# A nanobody against a GIY-YIG domain protein

The target, a GIY-YIG domain-containing protein from Gammaproteobacteria: MKEYLMPIKLAPGVRDNNYFVYVLENPFNNTIFYIGYTGNLKDRFRSHVRKTPSSIEGKARATLIMSIHRAGEEITMTAVKSYSYRGLAMKFESTMIYEAYDRNEPLLNAPSKHLQSNLEWHLNSIPS

The starting nanobody: EVQLVESGGGLVQAGGSLRLSCVASGITSSHYAMAWYRQPPGNERDWVATIFNSVTLLADSVKGRFTVSRDNAKNTLYLQMNSLEPEDTATYYCWDFRLDIWGQGTLVTVSS

The two are predicted to dock like this:
């Protein structure tokens, strides 16, 4: 089976380490909607685009991703930092998520009181 | 064509301050993600700071001394550098996450 060419980018200076902190971007409004970490960028990207998590925030992400794809675009994954150790990646990810929510960024990471309005904000960027 | 143009570099004595600017043509989104990198003479390009919309991240070596900010109305990314040290001497570049493009760089020289 041939793998699809994936829109996965490494920010300058990100090395091939064991663990990456990454962001997902909505191409219609150029806005980040998810911050995560992974030991395998390709597997994680496939999981985001192919699976619907059981959590409420996971379903919101899946709804957005599916809507973007139905409109003829793809989400972009960018690795923004890498680490040799999982704990360091987890700490950096947590700091990014906390700061983003503190500043009211439209993330779909958590079941916050703004989850539905953040989802709607992103969906409103999609033509149709 | 979209371009990034850095400015504000120069010669400054240790302990001094400089404010760098990076003007982005043709981009007016408040959700624009950008970064500052620097390349010391004879060395690799190092990450300095990132801004994702309103979220800012700084390299440990510059925390407490540098701040990054953006004026979306002017399509301009700023790097405020305080308490400059000779080790901060480098060419400073801005980078755009979405377009994956670099500016030409602006040289900062910190003398002791």
């Amino acid at each position: 089976m041939k793998e699809y060419l994936m829109p996965i980018k490494l920010a300058p200076g990100v090395r091939d380490n064991n663990y990456f902190v990454y962001v997902l971007e909505n191409p219609f409004n150029n806005t980040i909607f998810y911050i995560g970490y992974t030991g395998n960028l390709k597997d994680r990207f496939r999981s985001h685009v192919r699976k619907t998590p059981s959590s409420i925030e996971g379903k919101a992400r899946a709804t957005l991703i599916m809507s973007i794809h139905r409109a003829g675009e793809e989400i972009t994954m960018t690795a923004v930092k890498s680490y040799s150790y999982r704990g360091l990646a987890m700490k950096f990810e947590s700091t990014m998520i906390y700061e983003a929510y503190d500043r009211n960024e439209p993330l779909l990471n958590a079941p916050s009181k703004h989850l539905q309005s953040n989802l709607e904000w992103h969906l409103n960027s999609i033509p149709s | 064509e979209v371009q990034l143009v850095e400015s504000g570099g120069g010669l400054v004595q240790a302990g001094g301050s400089l404010r760098l600017s990076c003007v982005a043509s043709g981009i007016t989104s408040s959700h624009y993600a950008m970064a500052w990198y620097r390349q010391p003479p004879g060395n690799e390009r190092d990450w300095v700071a990132t801004i994702f919309n309103s979220v800012t991240l700084l390299a440990d070596s510059v925390k407490g001394r540098f701040t990054v900010s953006r004026d979306n109305a002017k399509n301009t990314l700023y790097l405020q550098m305080n308490s400059l040290e000779p080790e901060d001497t480098a060419t400073y570049y801005c980078w755009d996450f979405r377009l994956d493009i670099w500016g030409q760089g602006t040289l900062v020289t910190v003398s002791s």

The nanobody's CDR2 lies against a helical face of the target that includes Phe92, Met96, Ala100 and Arg103, and reaches Glu105 in the following loop. CDR3 and the framework meet the target's Lys9, Ala11 and Pro12, while CDR1 sits near its Thr31. Both chains are numbered sequentially, without an antibody scheme.

All structures and binding outcomes here are computed, not measured. Each design is compared with the parent sequence, the best one so far.

## The CDR2 turn and CDR3

With asparagine in place of Ser54, the nanobody is expected to be a weaker binder. Serine hydrogen-bonds to the target's Arg103 and Glu105 through both backbone and side chain. The asparagine design has no reliable pose, so the cause is unclear.

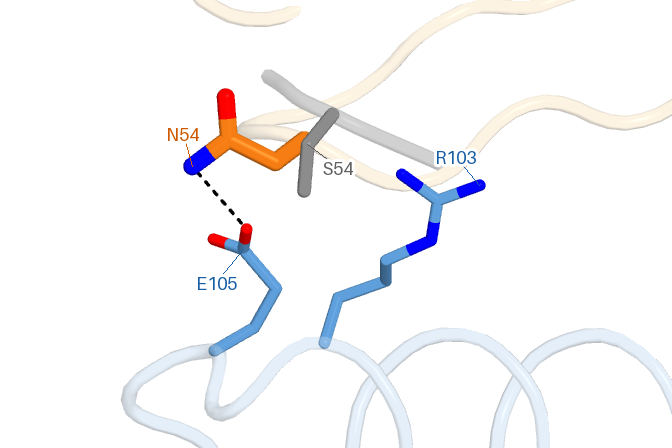
Asparagine in place of Ser54 beside target Arg103 and Glu105, with the old side chain gray, the new one orange and target residues blue. Here and below, any dashes link polar atoms that lie close in one sampled model; the discussion ignores those that don't recur across predictions.

Glycine in place of Tyr32, together with glutamate in place of Asp100, has a positive predicted effect. The tyrosine only grazed the target's Asn30, and glycine makes no lasting contact. Glutamate, a methylene longer than aspartate, forms a new salt bridge with the target's Lys9. That is a plausible gain, though the substitutions are not tested separately. Both enter the parent sequence.

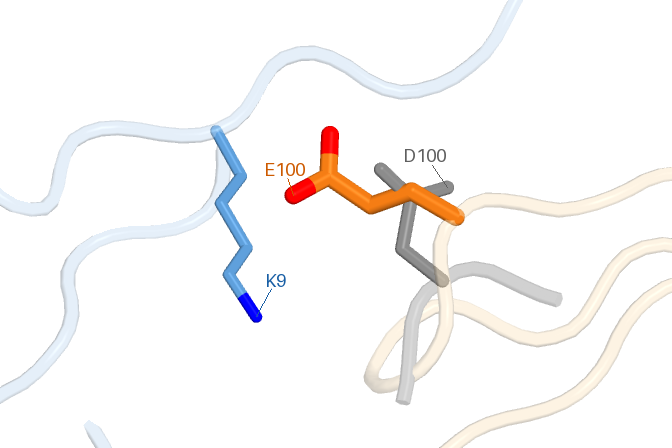
Glutamate in place of Asp100, with target Lys9.

Threonine in place of Ser54 leaves the modelled interaction about the same. It keeps a hydroxyl and the hydrogen bonds to the target's Glu105, and a backbone bond to Arg103 brings no evident benefit. Serine stays.

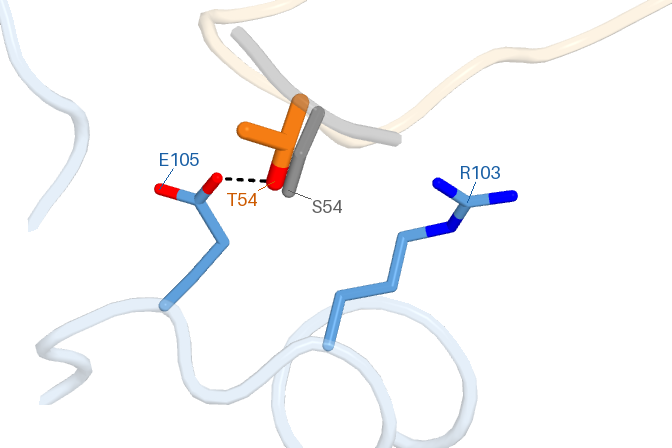
Threonine in place of Ser54, with target Arg103 and Glu105.

For arginine in place of Phe97, the predicted effect is strongly negative. The phenyl ring rests on the target's Ala11 and Thr78, and without it the complex cannot be placed with confidence. This patch probably suits a nonpolar ring better than a flexible, charged chain.

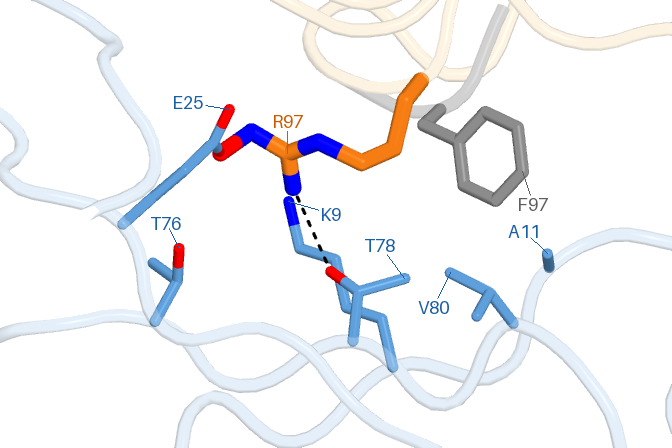
Arginine in place of Phe97, with target residues including Lys9, Ala11, Thr78 and Val80.

Next door, methionine in place of Arg98 has an essentially neutral predicted effect. Arginine bonded to the target's Lys9 through its backbone, whereas methionine just brushes Lys9 and Asn30. The charge seems dispensable, but the parent sequence keeps it.

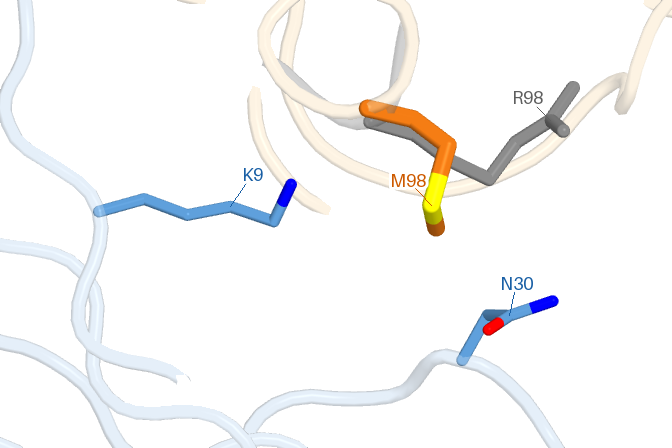
Methionine in place of Arg98, with target Lys9 and Asn30.

## CDR2 along the helical face

A design with asparagine in place of His31 and tryptophan in place of Val55 is expected to be a stronger binder. Asn31 hydrogen-bonds to the target's Asn30, which histidine scarcely reached. Valine covered the target's Glu99, Ala100, Arg103 and Glu105; the indole keeps most of that and extends to Ile32, Ile35 and Met96. Burying this hydrophobic surface may well help, though either substitution could contribute. Both are kept.

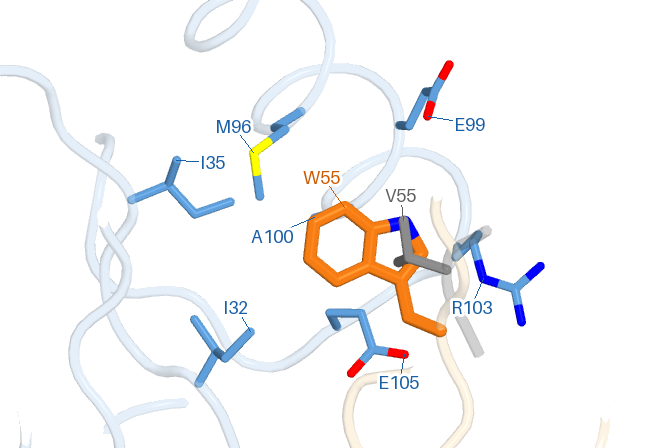
Tryptophan in place of Val55, with target residues including Ile32, Ile35, Met96 and Ala100.

With arginine in place of Ser54 and isoleucine in place of Leu57, the modelled interaction gets stronger. Arg54 retains the backbone bond to the target's Arg103, adding a hydrogen bond to the Asn104 backbone and a salt bridge with Glu105, although that bridge comes and goes in later models. Ile57 keeps leucine's contacts with the target's Phe92 and Met96 and adds Thr95. The pair is carried forward, with the credit undivided.

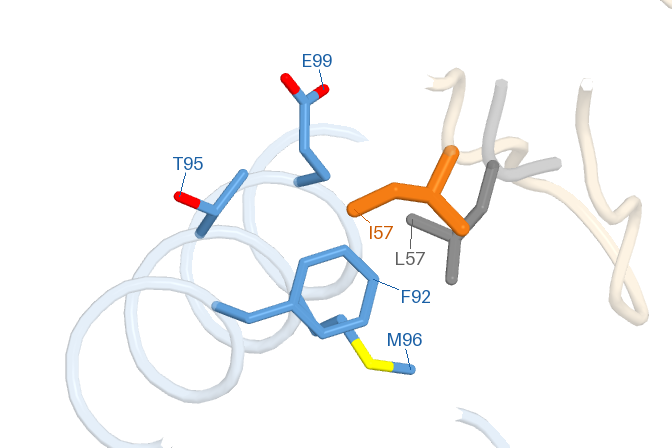
Isoleucine in place of Leu57, with target Phe92, Thr95, Met96 and Glu99.

The predicted effect of serine in place of Thr56 is positive. Both residues merely skim the target's Glu99, so the contacts offer no explanation. Ser56 joins the parent sequence.

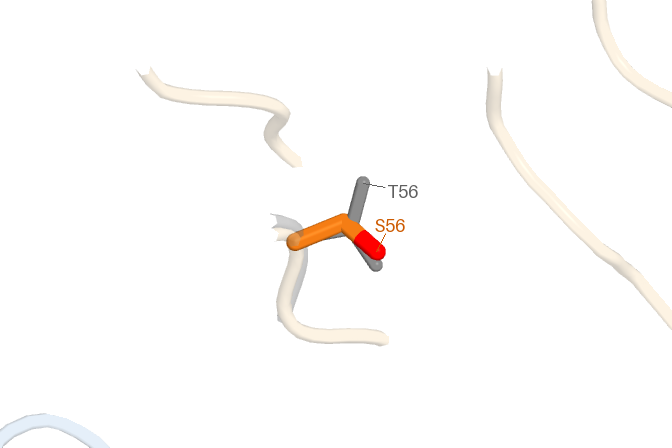
Serine in place of Thr56, with no target residue near enough to draw.

Tyrosine in place of Phe52 makes the modelled interaction stronger. The ring stays on the target's Ile32 and Met96 but leaves Val23, and the hydroxyl finds no evident partner. The aromatic packing survives, but the source of the gain is not apparent. Tyr52 is retained.

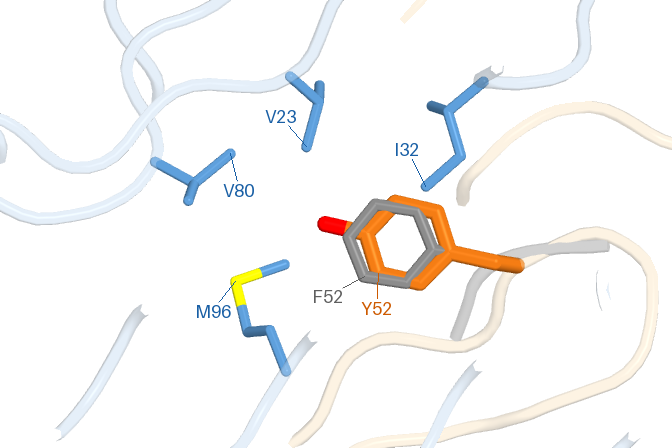
Tyrosine in place of Phe52, with target Val23, Ile32, Val80 and Met96.

## CDR1 and CDR2 around target Asn30 and Ile32

Histidine in place of Ser29, combined with leucine in place of Tyr52, gives what is expected to be a much weaker binder. Serine hydrogen-bonds to the target's Asn30, while histidine makes no stable contact. Leucine still touches the target's Ile32 but loses Met96, perhaps lacking the ring's reach. Either loss could matter, and neither substitution is kept.

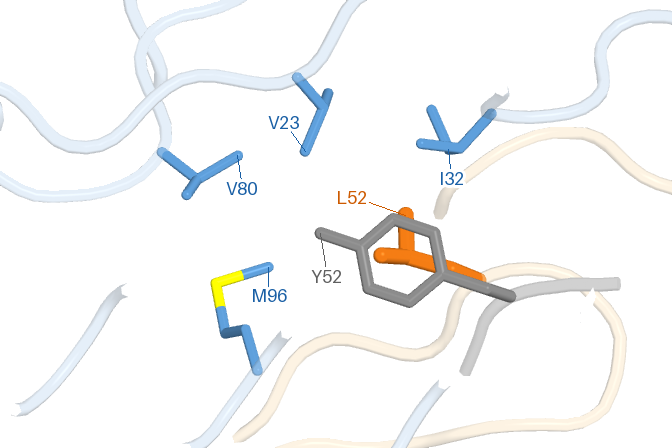
Leucine in place of Tyr52, with target Val23, Ile32, Val80 and Met96.

With isoleucine in place of Gly32 and aspartate in place of Arg54, the predicted effect is negative. The new isoleucine leans on the target's Asn30, but the nanobody's Ser29 loses its hold there. Aspartate keeps only the backbone bond to the target's Arg103, giving up Asn104, Glu105 and Pro106, and its charge may be unwelcome beside Glu105. The parent sequence stands.

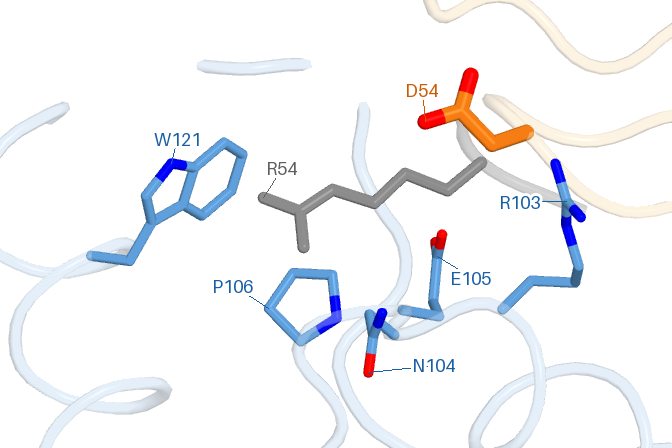
Aspartate in place of Arg54, with target Arg103, Asn104, Glu105, Pro106 and Trp121.

When threonine in place of Arg54 is paired with isoleucine in place of Trp55, the modelled interaction gets much weaker. Threonine hydrogen-bonds to the target's Glu105 but misses Asn104 and Pro106. Isoleucine, though hydrophobic, gives up the target's Ile35, Met96, Glu99 and Arg103, suggesting that size matters here. Both are discarded.

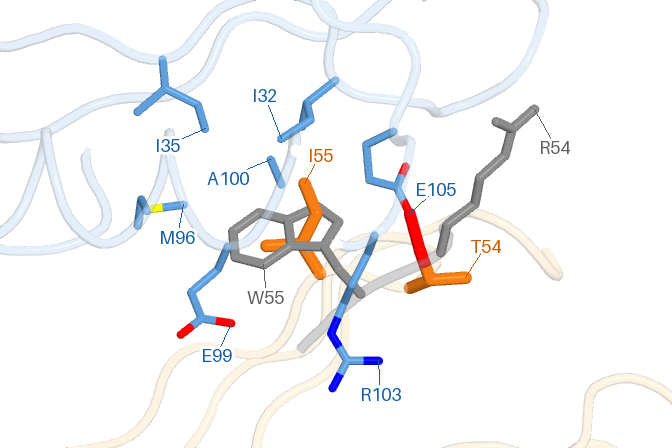
Isoleucine in place of Trp55 and threonine in place of Arg54, with target residues including Ile35, Met96, Arg103 and Glu105.

Glycine in place of Asn53, again with threonine in place of Arg54, is expected to yield a weaker binder and is not adopted. Glycine abandons asparagine's packing against the target's Thr31 and Glu105, and threonine holds only the backbone bond to Arg103. The decline is smaller than in the preceding design, consistent with Trp55 being valuable, although the comparison does not isolate it.

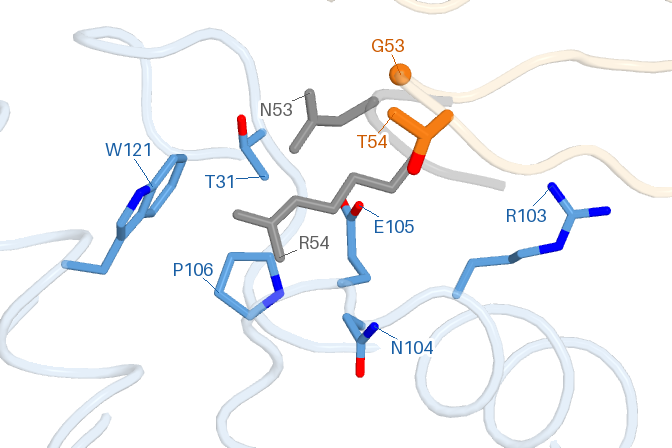
Threonine in place of Arg54 and glycine in place of Asn53, with target residues including Thr31, Arg103, Asn104 and Glu105.

Isoleucine in place of both Ser29 and Tyr52 has a large negative predicted effect. Ile29 has no hydroxyl to offer the target's Asn30, and Ile52 touches the target's Ile32 without reaching Met96. The nanobody's Trp55 also loses both of those hydrophobic partners, so the ring at 52 may help seat it. The parent sequence is unchanged.

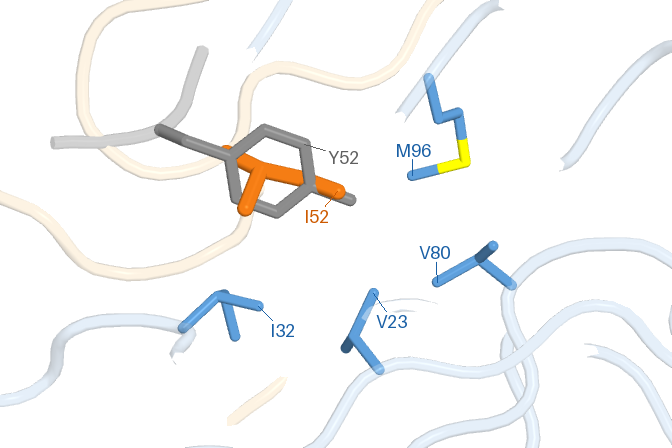
Isoleucine in place of Tyr52, with target Val23, Ile32, Val80 and Met96.

A design carrying glutamine in place of Ser29 and glutamate in place of Trp55 is expected to be a far weaker binder and is dropped. No dependable pose emerges. In the parent's arrangement, glutamate would remove the broad indole packing and put a negative charge near the target's Glu99 and Glu105, while losing serine's bond to Asn30 could add to the cost.

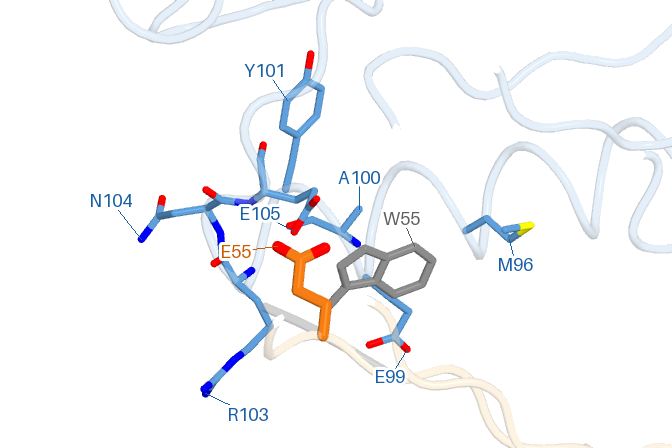
Glutamate in place of Trp55, laid onto the parent's pose, with target residues including Met96, Glu99, Arg103 and Glu105.

The modelled interaction gets far weaker with methionine in place of Gly32 and serine in place of Ile57, and the pair is set aside. The pose shifts: Ser57 hydrogen-bonds to the target's Lys81, where isoleucine had covered Phe92 and Met96. Methionine finds no steady partner, and the nanobody's Ser29 leaves the target's Asn30. A lost hydrophobic anchor at 57 could explain this, as could bulk at 32.

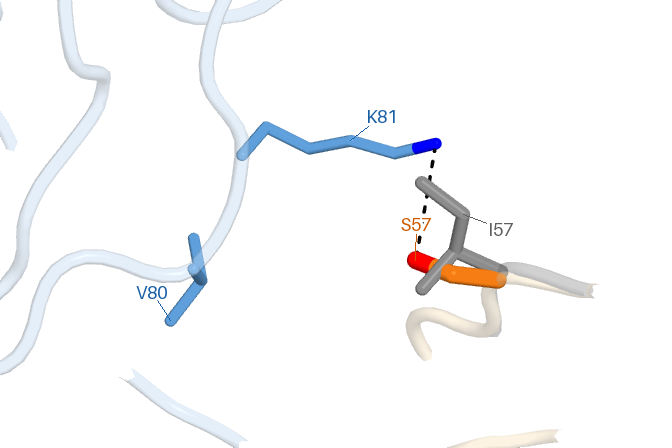
Serine in place of Ile57, with the parent nanobody laid onto the new pose, beside target Val80 and Lys81.

For serine in place of Tyr52, the predicted effect is sharply negative, and tyrosine stays. The ring that bridged the target's Ile32 and Met96 is gone, and the pose becomes uncertain. This lone substitution shows that the position matters in its own right, probably for its hydrophobic bulk.

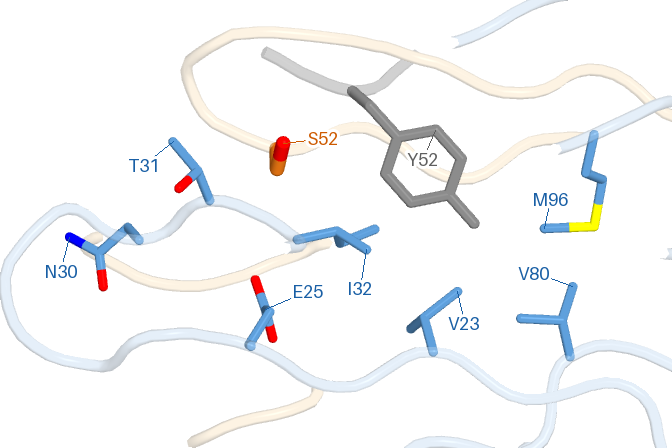
Serine in place of Tyr52, with target residues including Val23, Ile32, Val80 and Met96.

## What the target wants

The best design carries Asn31, Gly32, Tyr52, Arg54, Trp55, Ser56, Ile57 and Glu100. It has a confidently modelled interface and is expected to be a much stronger binder than the starting nanobody.

Its sequence: EVQLVESGGGLVQAGGSLRLSCVASGITSSNGAMAWYRQPPGNERDWVATIYNRWSILADSVKGRFTVSRDNAKNTLYLQMNSLEPEDTATYYCWDFRLEIWGQGTLVTVSS

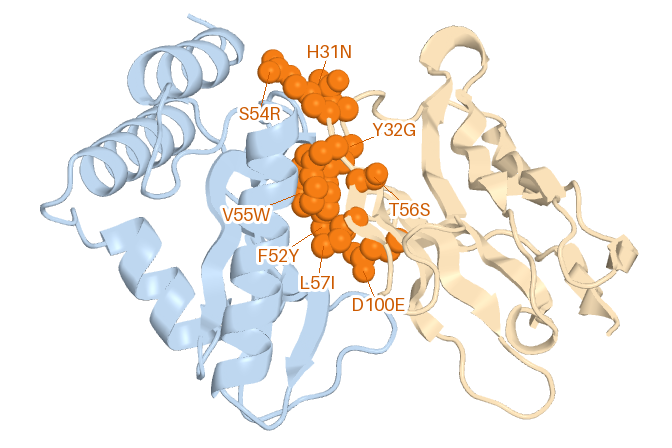
The final complex, with the target pale blue, the nanobody pale orange and side chains that differ from the start as orange spheres.

The predictions favor a hydrophobic CDR2 gathered around the target's Met96: an aromatic ring at 52, preferably tyrosine, against Ile32; tryptophan at 55, spanning Ile35 and Ala100; and an aliphatic residue at 57 on Phe92. A second nonpolar patch places the nanobody's Phe97 on the target's Ala11 and Thr78, with Tyr37, Trp95 and Trp102 around target Pro12.

At the rim, the favored designs have Arg54 along the target's Asn104 to Pro106, Glu100 against its Lys9, and Ser29 bonded to its Asn30. They also keep glycine at 32 and serine at 56, while position 98 tolerates methionine. The evidence for 29, 32, 54, 55, 57 and 100 comes largely or wholly from paired substitutions, so those preferences are less certain.

The predictions argue against losing the ring at 52, shrinking Trp55, putting polar or charged side chains at 55, 57 or 97, and placing an acid near the target's Glu105.